Client: The target is the transcriptional regulatory protein UhpA from an unclassified Janthinobacterium, possibly just one domain of it. The site spans helices, adjoining loops and the C-terminal tail.

Target sequence: MLARDPQAPAVAAPMLQQLFDLTQAEAQVAQALAQGSAIDSIATGASVSINTVKTHLHHIYDKTGTARQGELIALIHQSSGGAAWPIPH

Starting antibody Fv: VH: EVQLVESGAEVKKPGSSVKVSCKASGGTFNRYAFSWVRQAPGQGLEWMGGIIPFFGTANYAQKFQGRVTITADRSTSTVYMELSGLRSEDTAVYYCARARIVYRGWELDLWGRGTLVTVSS VL: QSVLTQPPSASGTPGQRVTISCSGSSSNIGRYSVYWYQQLPGTAPKLLIYRNNKRPSGVPDRFSGSKSGTSASLAISGLRSEDEADYYCATADRSSRTVVFGGGTKLTVL

This is the structural model for those sequences.
Amino acid sequence: MLARDPQAPAVAAPMLQQLFDLTQAEAQVAQALAQGSAIDSIATGASVSINTVKTHLHHIYDKTGTARQGELIALIHQSSGGAAWPIPH
Amino acid sequence: EVQLVESGAEVKKPGSSVKVSCKASGGTFNRYAFSWVRQAPGQGLEWMGGIIPFFGTANYAQKFQGRVTITADRSTSTVYMELSGLRSEDTAVYYCARARIVYRGWELDLWGRGTLVTVSS
Amino acid sequence: QSVLTQPPSASGTPGQRVTISCSGSSSNIGRYSVYWYQQLPGTAPKLLIYRNNKRPSGVPDRFSGSKSGTSASLAISGLRSEDEADYYCATADRSSRTVVFGGGTKLTVL
């Protein structure tokens, strides 16, 4: 397994913006999910509704080609490790 | 307009090398992976390899391992493919194509016009 | 020899429905999304279907894709003369850690 340490460099959010064309808000949601935060904690921490976070998540799924949270988390960890093109594990 | 502009056609002798360029214009270079795909006359598409310029990591089809080198220059938004030890069966059109980096899939949503490389003595 | 197997040719008459199969394995189609490309004579390939069954903007809805198990299928309904082209399936392959294309299907509209 080539997953990066969860304490790896904070480049994850700016990297996610560049790699997946995420907005800053979307990248922060994606990063928080990859770090283990629940959706309601993300909403509270960002002072937005749960529906706003779910809207971001819909856009994140579309932009990353994922359909559920586990796929997104796997993709983010692979990308942080310089994911092997073209085949993720 | 977003497009991939490949270098011009080349005629090469057996045993030599060719380096084809592919310049991406009108779009963000770093969010894409790039593939090189070739097509011999009357034949199908054959994936040669690809690169993620953001990471600089390249991967090659086993058939071409050791003969092909794919590189990227992020400052000029250009991807290169160099094929060495050319033989007559390397005569083909060489396409560059881009894909959004996505989970367990990639759509080559933009293709260059192709570069004809002819290998003859 | 292609890792993904397509019939080398297919044909139909205008208005008919034609399907083109793409047969793979658990290391490719069974694991990853399938893409279809159309190549009109003398031109570069063009993305026709992505992520098994989605159409890019500008591709008519008479083109559809599906995937079941280790096989995929492209269907063209309401066949037209301009559909005469070569069609390629593609996906990733875990065993070789590469992208693989099918051998292509030459579609003739009679």

Consultant: Every structure and binding effect here is a computed prediction, not a measurement. Numbering runs sequentially along each chain, with antibody residues marked heavy or light. At the start, heavy Arg31 forms a salt bridge with target Asp21, heavy Phe54 and Phe55 cover target Leu19, and heavy Trp106 rests against target Trp85 and Pro86.

Client: What does heavy Arg100Gly do?

Consultant: Predicted binding is weaker, so the start remains the running best. This CDR-H3 arginine only grazes target Phe20, Asp21 and Lys63. Glycine may loosen the loop, but the design cannot be placed reliably enough to tell.

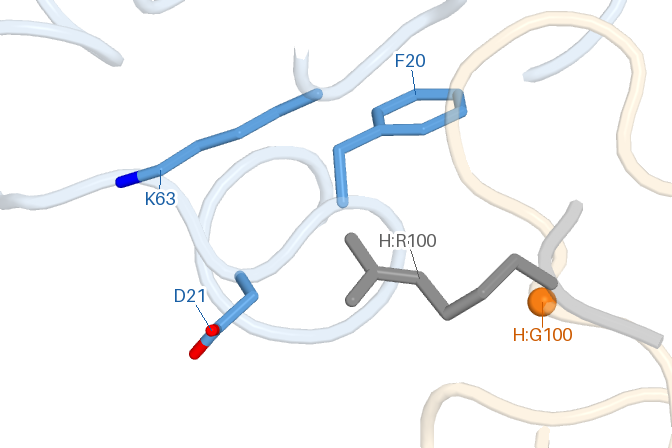
Heavy Arg100Gly overlaid on the earlier pose, with the old side chain gray, the new orange, and target Phe20, Asp21 and Lys63 blue. Only one of the repeated predictions is pictured each time, with dashes for its possible hydrogen bonds; the text follows the consensus of the predictions, so the two can differ.

Client: And light Arg94Gly/Val99Ile?

Consultant: Predicted affinity is about the same, and neither mutation is kept. Light position 94 loses faint contacts with target Ile87 and His89, while light position 99 brushes target Ile87 instead of Pro86. Light Arg97 gains a hydrogen bond to the tail without evident benefit.

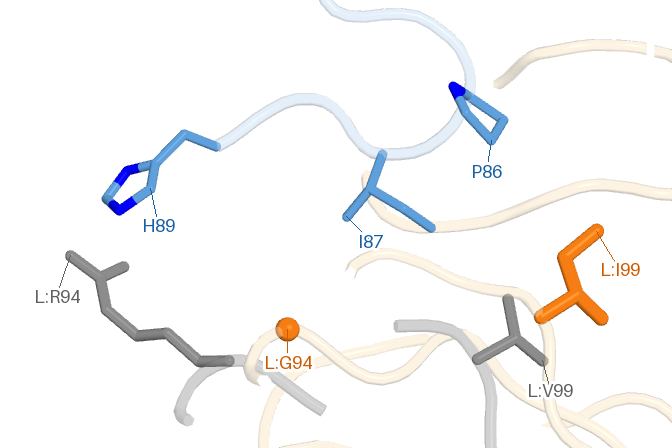
Light Arg94Gly/Val99Ile with target Pro86, Ile87 and His89.

Client: What about heavy Ala33Leu/light Ser33Phe?

Consultant: Predicted affinity rises, making this the running best. Heavy Ala33 lies against target Trp85, whereas the longer leucine meets target Gln18 and Leu19, plausibly a good hydrophobic fit. Neighbouring heavy Tyr32 gains a backbone hydrogen bond to target Gln18. Light position 33 goes from no stable contact to skimming target Gly65. Since the mutations come together, neither earns sole credit.

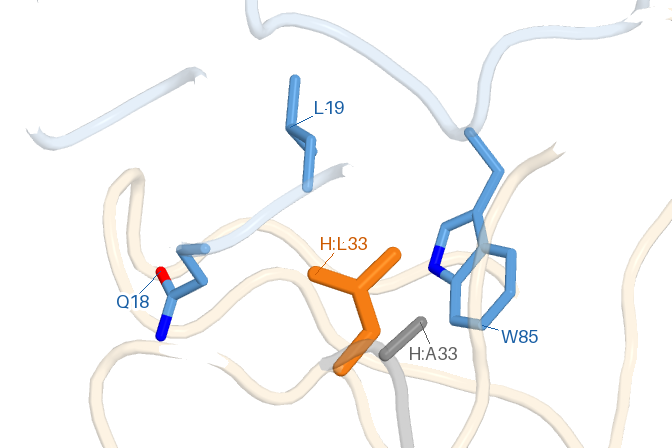
Heavy Ala33Leu in the new pose, with target Gln18, Leu19 and Trp85.

Client: From there, heavy Leu33Ser?

Consultant: That design is predicted to bind worse, so leucine stays. The pose shifts, and serine hydrogen-bonds to target Trp85 instead of packing against Gln18 and Leu19. This suggests that a larger nonpolar side chain helps seat CDR-H1 on that helix.

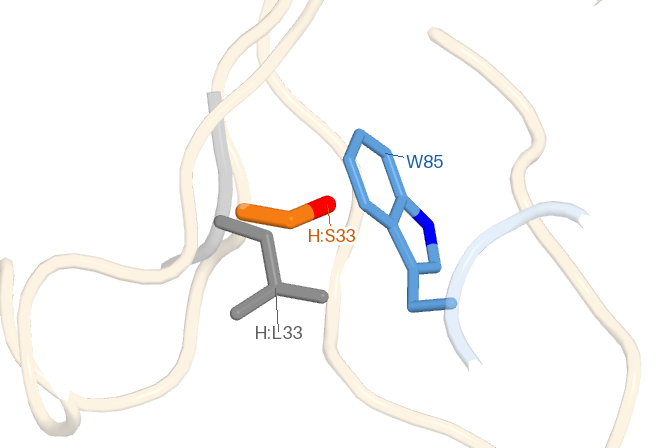
Heavy Leu33Ser in the new pose, with target Trp85.

Client: How does heavy Arg98Ser/light Arg31Pro fare?

Consultant: Predicted affinity is lower, and the pair is dropped. Light Arg31 hydrogen-bonds to the backbone of target His89; proline touches that residue but has no donor to offer. Heavy position 98 loses a marginal contact with target Asp21. Either change could be responsible.

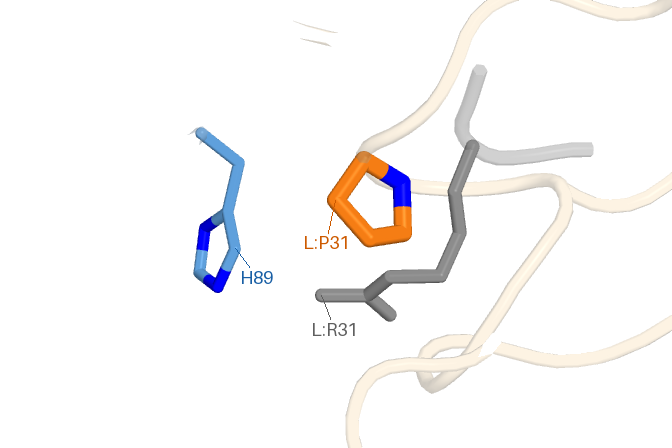
Light Arg31Pro with target His89.

Client: And heavy Tyr103Lys?

Consultant: Predicted affinity falls, so tyrosine is retained. Lysine preserves the backbone hydrogen bond with target Thr64 and the packing against Thr66 and Leu75, but loses target Glu71 despite its opposite charge. A broad aromatic ring seems to suit this surface better than a flexible cation.

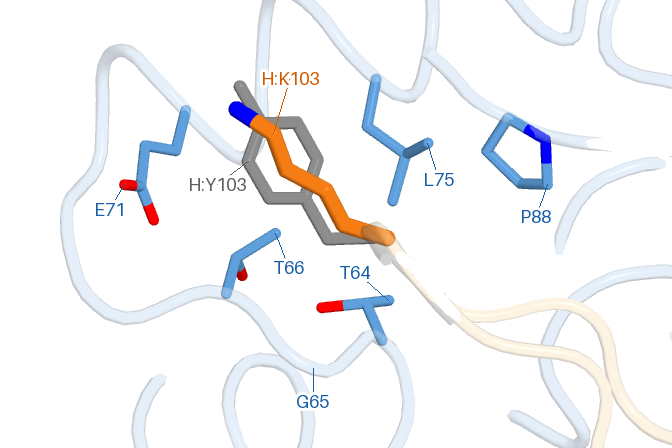
Heavy Tyr103Lys with target Thr64, Thr66, Glu71 and Leu75.

Client: What happens with heavy Phe34Trp/Arg100Pro?

Consultant: Predicted binding is much weaker, and both are discarded. In the running best, heavy Arg100 forms a salt bridge with target Asp21, and heavy Phe34 lightly touches target Trp85. Neither replacement holds a lasting contact. The lost charge pair is a plausible cause, though this design cannot separate the mutations.

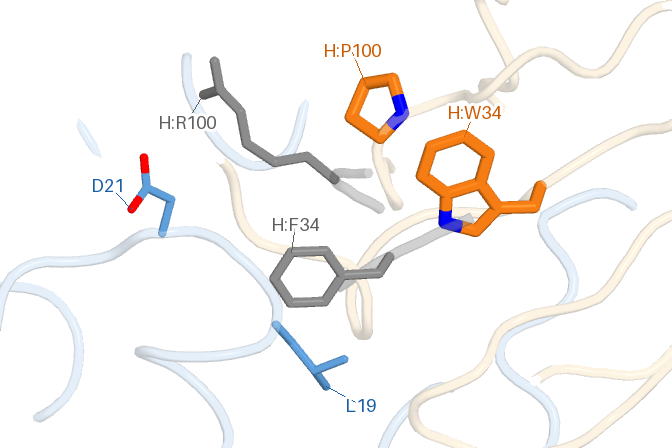
Heavy Phe34Trp/Arg100Pro with target Leu19 and Asp21.

Client: Heavy Ile52Met?

Consultant: Predicted affinity is essentially unchanged, and isoleucine stays. Methionine keeps the contacts with target Leu19 and Trp85 and also reaches Gly82 and Pro86. Either hydrophobic side chain appears acceptable, and touching more residues brings no clear advantage.

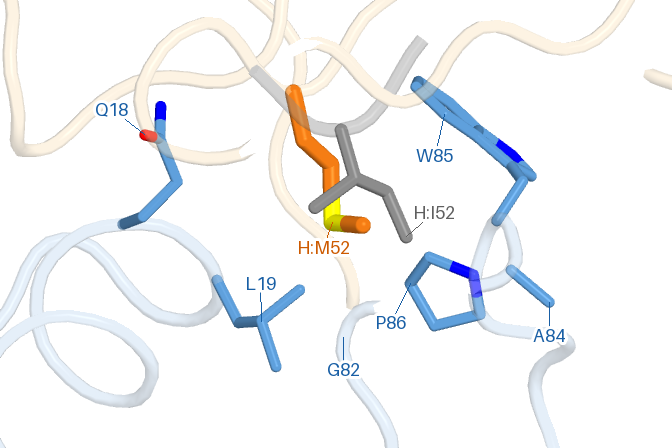
Heavy Ile52Met with target Leu19, Gly82, Trp85 and Pro86.

Client: What about heavy Leu33Ala/Trp106Pro?

Consultant: It is predicted to bind far worse and is set aside. It removes both the leucine against target Gln18 and Leu19 and the large ring spanning target Trp85, Pro86 and Ile87. That tryptophan also hydrogen-bonds to the backbone of target Pro86. No trustworthy pose emerges, so blaming these losses is an inference.

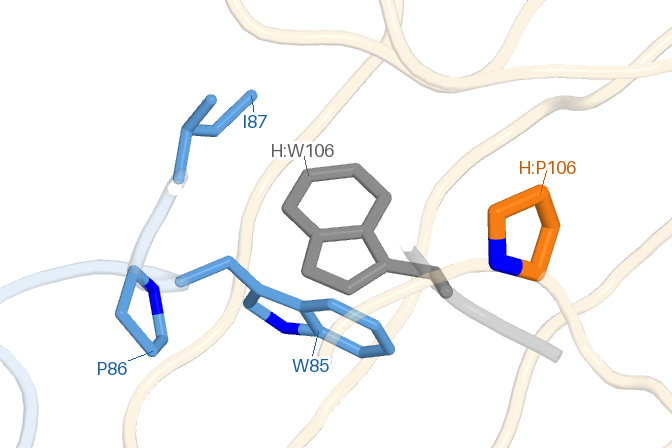
Heavy Trp106Pro overlaid on the earlier pose, with target Trp85, Pro86 and Ile87.

Client: And heavy Arg100Pro alone?

Consultant: Predicted affinity falls sharply, so arginine remains. This mutation is damaging even without heavy Phe34Trp, although its binding geometry is uncertain. Proline cannot pair with target Asp21 and may distort the loop. Glycine also fares poorly here, which points to a role for the arginine side chain.

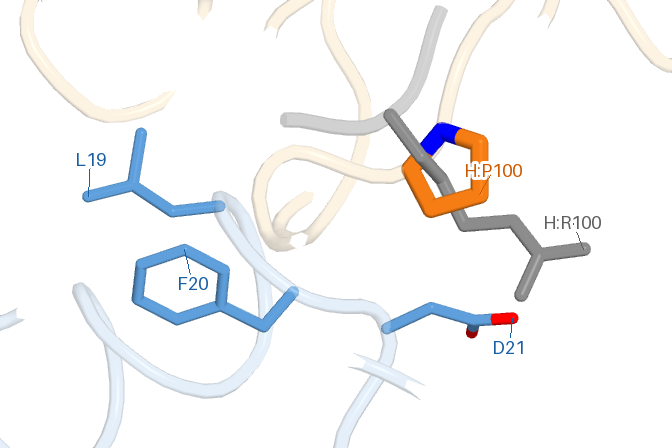
Heavy Arg100Pro overlaid on the earlier pose, with target Leu19, Phe20 and Asp21.

Client: How about heavy Arg31Leu/Trp106Pro?

Consultant: Predicted binding is far weaker, leaving the running best unchanged. Leucine gives up the salt bridge to target Asp21 and lies against Met15, Gln18 and Leu19. Proline reduces the tryptophan's broad hold on the tail to a glancing touch on target Pro86. Both losses may matter, but neither is isolated.

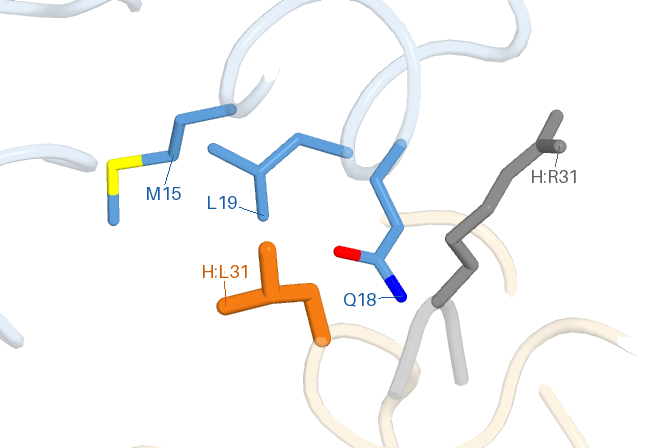
Heavy Arg31Leu in the new pose, with target Met15, Gln18 and Leu19.

Client: What does heavy Gly50Thr do?

Consultant: Predicted binding is stronger, and this becomes the running best. Direct contacts do not explain it: glycine just grazes target Trp85, and threonine has no consistent target partner. Elsewhere, heavy Tyr32 gains a hydrogen bond to target Asp21 and heavy Phe55 reaches target Ser80, while heavy Ile52 and Asn59 leave target Trp85. The added bulk may reposition the surrounding loops.

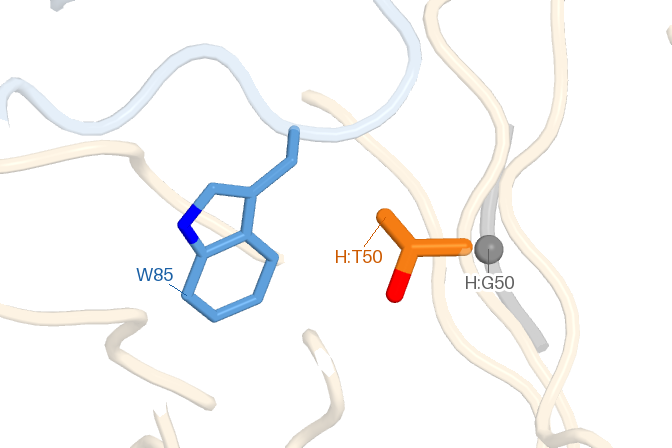
Heavy Gly50Thr with target Trp85.

Client: On that background, heavy Arg31Lys?

Consultant: Predicted affinity is lower, so arginine stays. Lysine keeps the salt bridge with target Asp21 but loses the packing against Gln17 and the hydrogen bonds to the backbone of Asp21 and Leu22. Charge alone seems insufficient; arginine's flat guanidinium group can bond in several directions at once.

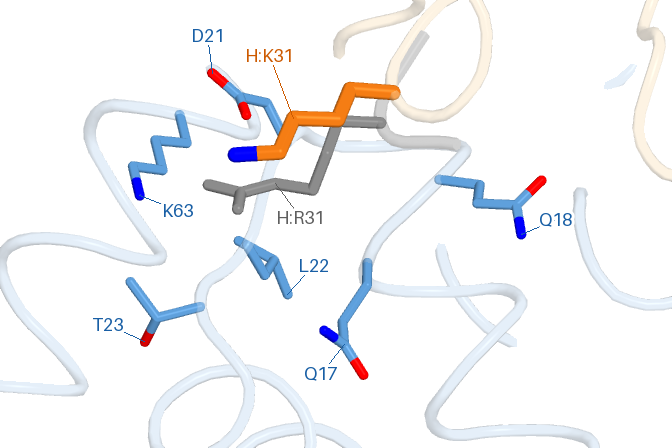
Heavy Arg31Lys with target Gln17, Asp21, Leu22 and Lys63.

Client: And heavy Thr57Val?

Consultant: The design is predicted to bind much worse and is dropped. Threonine hydrogen-bonds to the backbone of target Gly82. Valine, similar in size but lacking the hydroxyl, sits against target Ala83 instead. Heavy Phe29 and Arg31 also lose hydrogen bonds, so this small polar anchor may steady the wider interface.

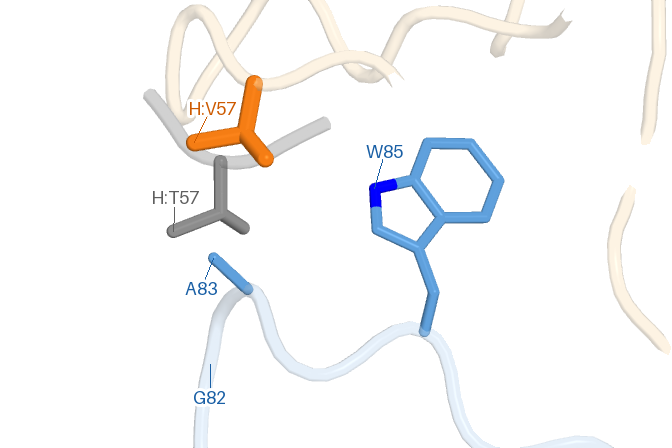
Heavy Thr57Val with target Gly82, Ala83 and Trp85.

Client: Light Arg51Tyr?

Consultant: Predicted affinity is far lower, and the mutation is not kept. Tyrosine retains the hydrogen bond to the backbone of target Asp62 and adds packing against Gly65, so local contacts offer little explanation. Removing a positive charge near an aspartate may contribute, as may the hydrogen bonds that light Tyr32 and Arg94 lose with target His89.

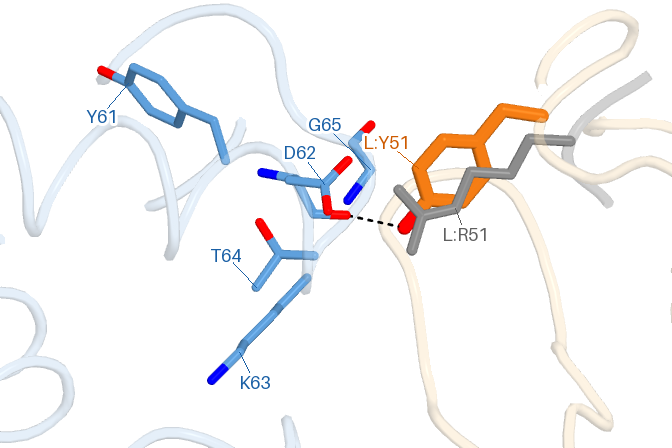
Light Arg51Tyr with target Asp62, Lys63 and Gly65.

Client: What about heavy Ile101Phe?

Consultant: Predicted affinity falls steeply, so isoleucine remains. Both side chains contact target Phe20 and Pro86, and phenylalanine adds Leu19 and Leu75. However, heavy Phe29 and Tyr32 lose backbone hydrogen bonds with target Gln18, suggesting that the larger ring nudges CDR-H1 out of position.

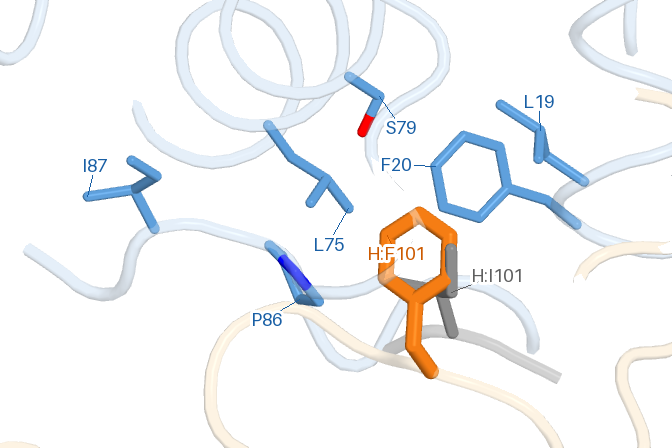
Heavy Ile101Phe with target Leu19, Phe20, Leu75 and Pro86.

Client: Which design is best overall?

Consultant: The one carrying heavy Ala33Leu/Gly50Thr and light Ser33Phe. It is predicted to bind far better than the start, with moderate confidence in the modelled interface.

Its sequence: VH: EVQLVESGAEVKKPGSSVKVSCKASGGTFNRYLFSWVRQAPGQGLEWMGTIIPFFGTANYAQKFQGRVTITADRSTSTVYMELSGLRSEDTAVYYCARARIVYRGWELDLWGRGTLVTVSS VL: QSVLTQPPSASGTPGQRVTISCSGSSSNIGRYFVYWYQQLPGTAPKLLIYRNNKRPSGVPDRFSGSKSGTSASLAISGLRSEDEADYYCATADRSSRTVVFGGGTKLTVL

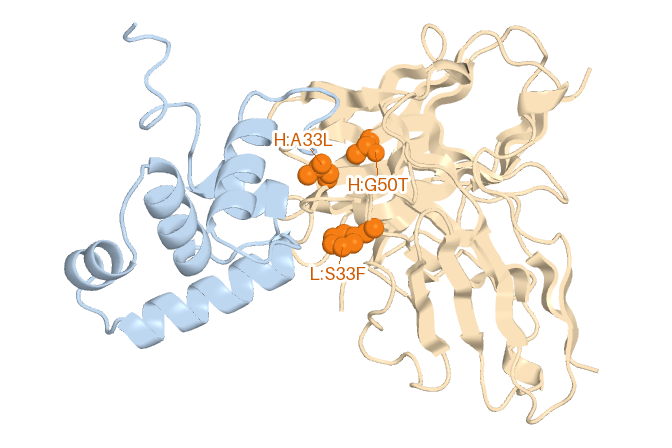
The whole final complex, with the target pale blue, the binder pale orange and side chains that differ from the start as orange spheres.

Client: So what does this target want from a binder?

Consultant: The predictions favor arginines at heavy 31 and 100 around target Asp21, leucine at heavy 33 against target Leu19, and CDR-H1 backbone hydrogen bonds to target Gln18. In CDR-H3, they favor isoleucine at heavy 101, tyrosine at heavy 103 and probably tryptophan at heavy 106 against the tail. They also prefer a threonine hydroxyl at heavy 57, arginine at light 51 and, apparently indirectly, threonine at heavy 50. Heavy 52 accepts isoleucine or methionine.

They argue against glycine or proline at heavy 100, an aromatic ring at heavy 101, and seemingly conservative swaps that sacrifice hydrogen bonds to the target's backbone, such as lysine at heavy 31 or valine at heavy 57.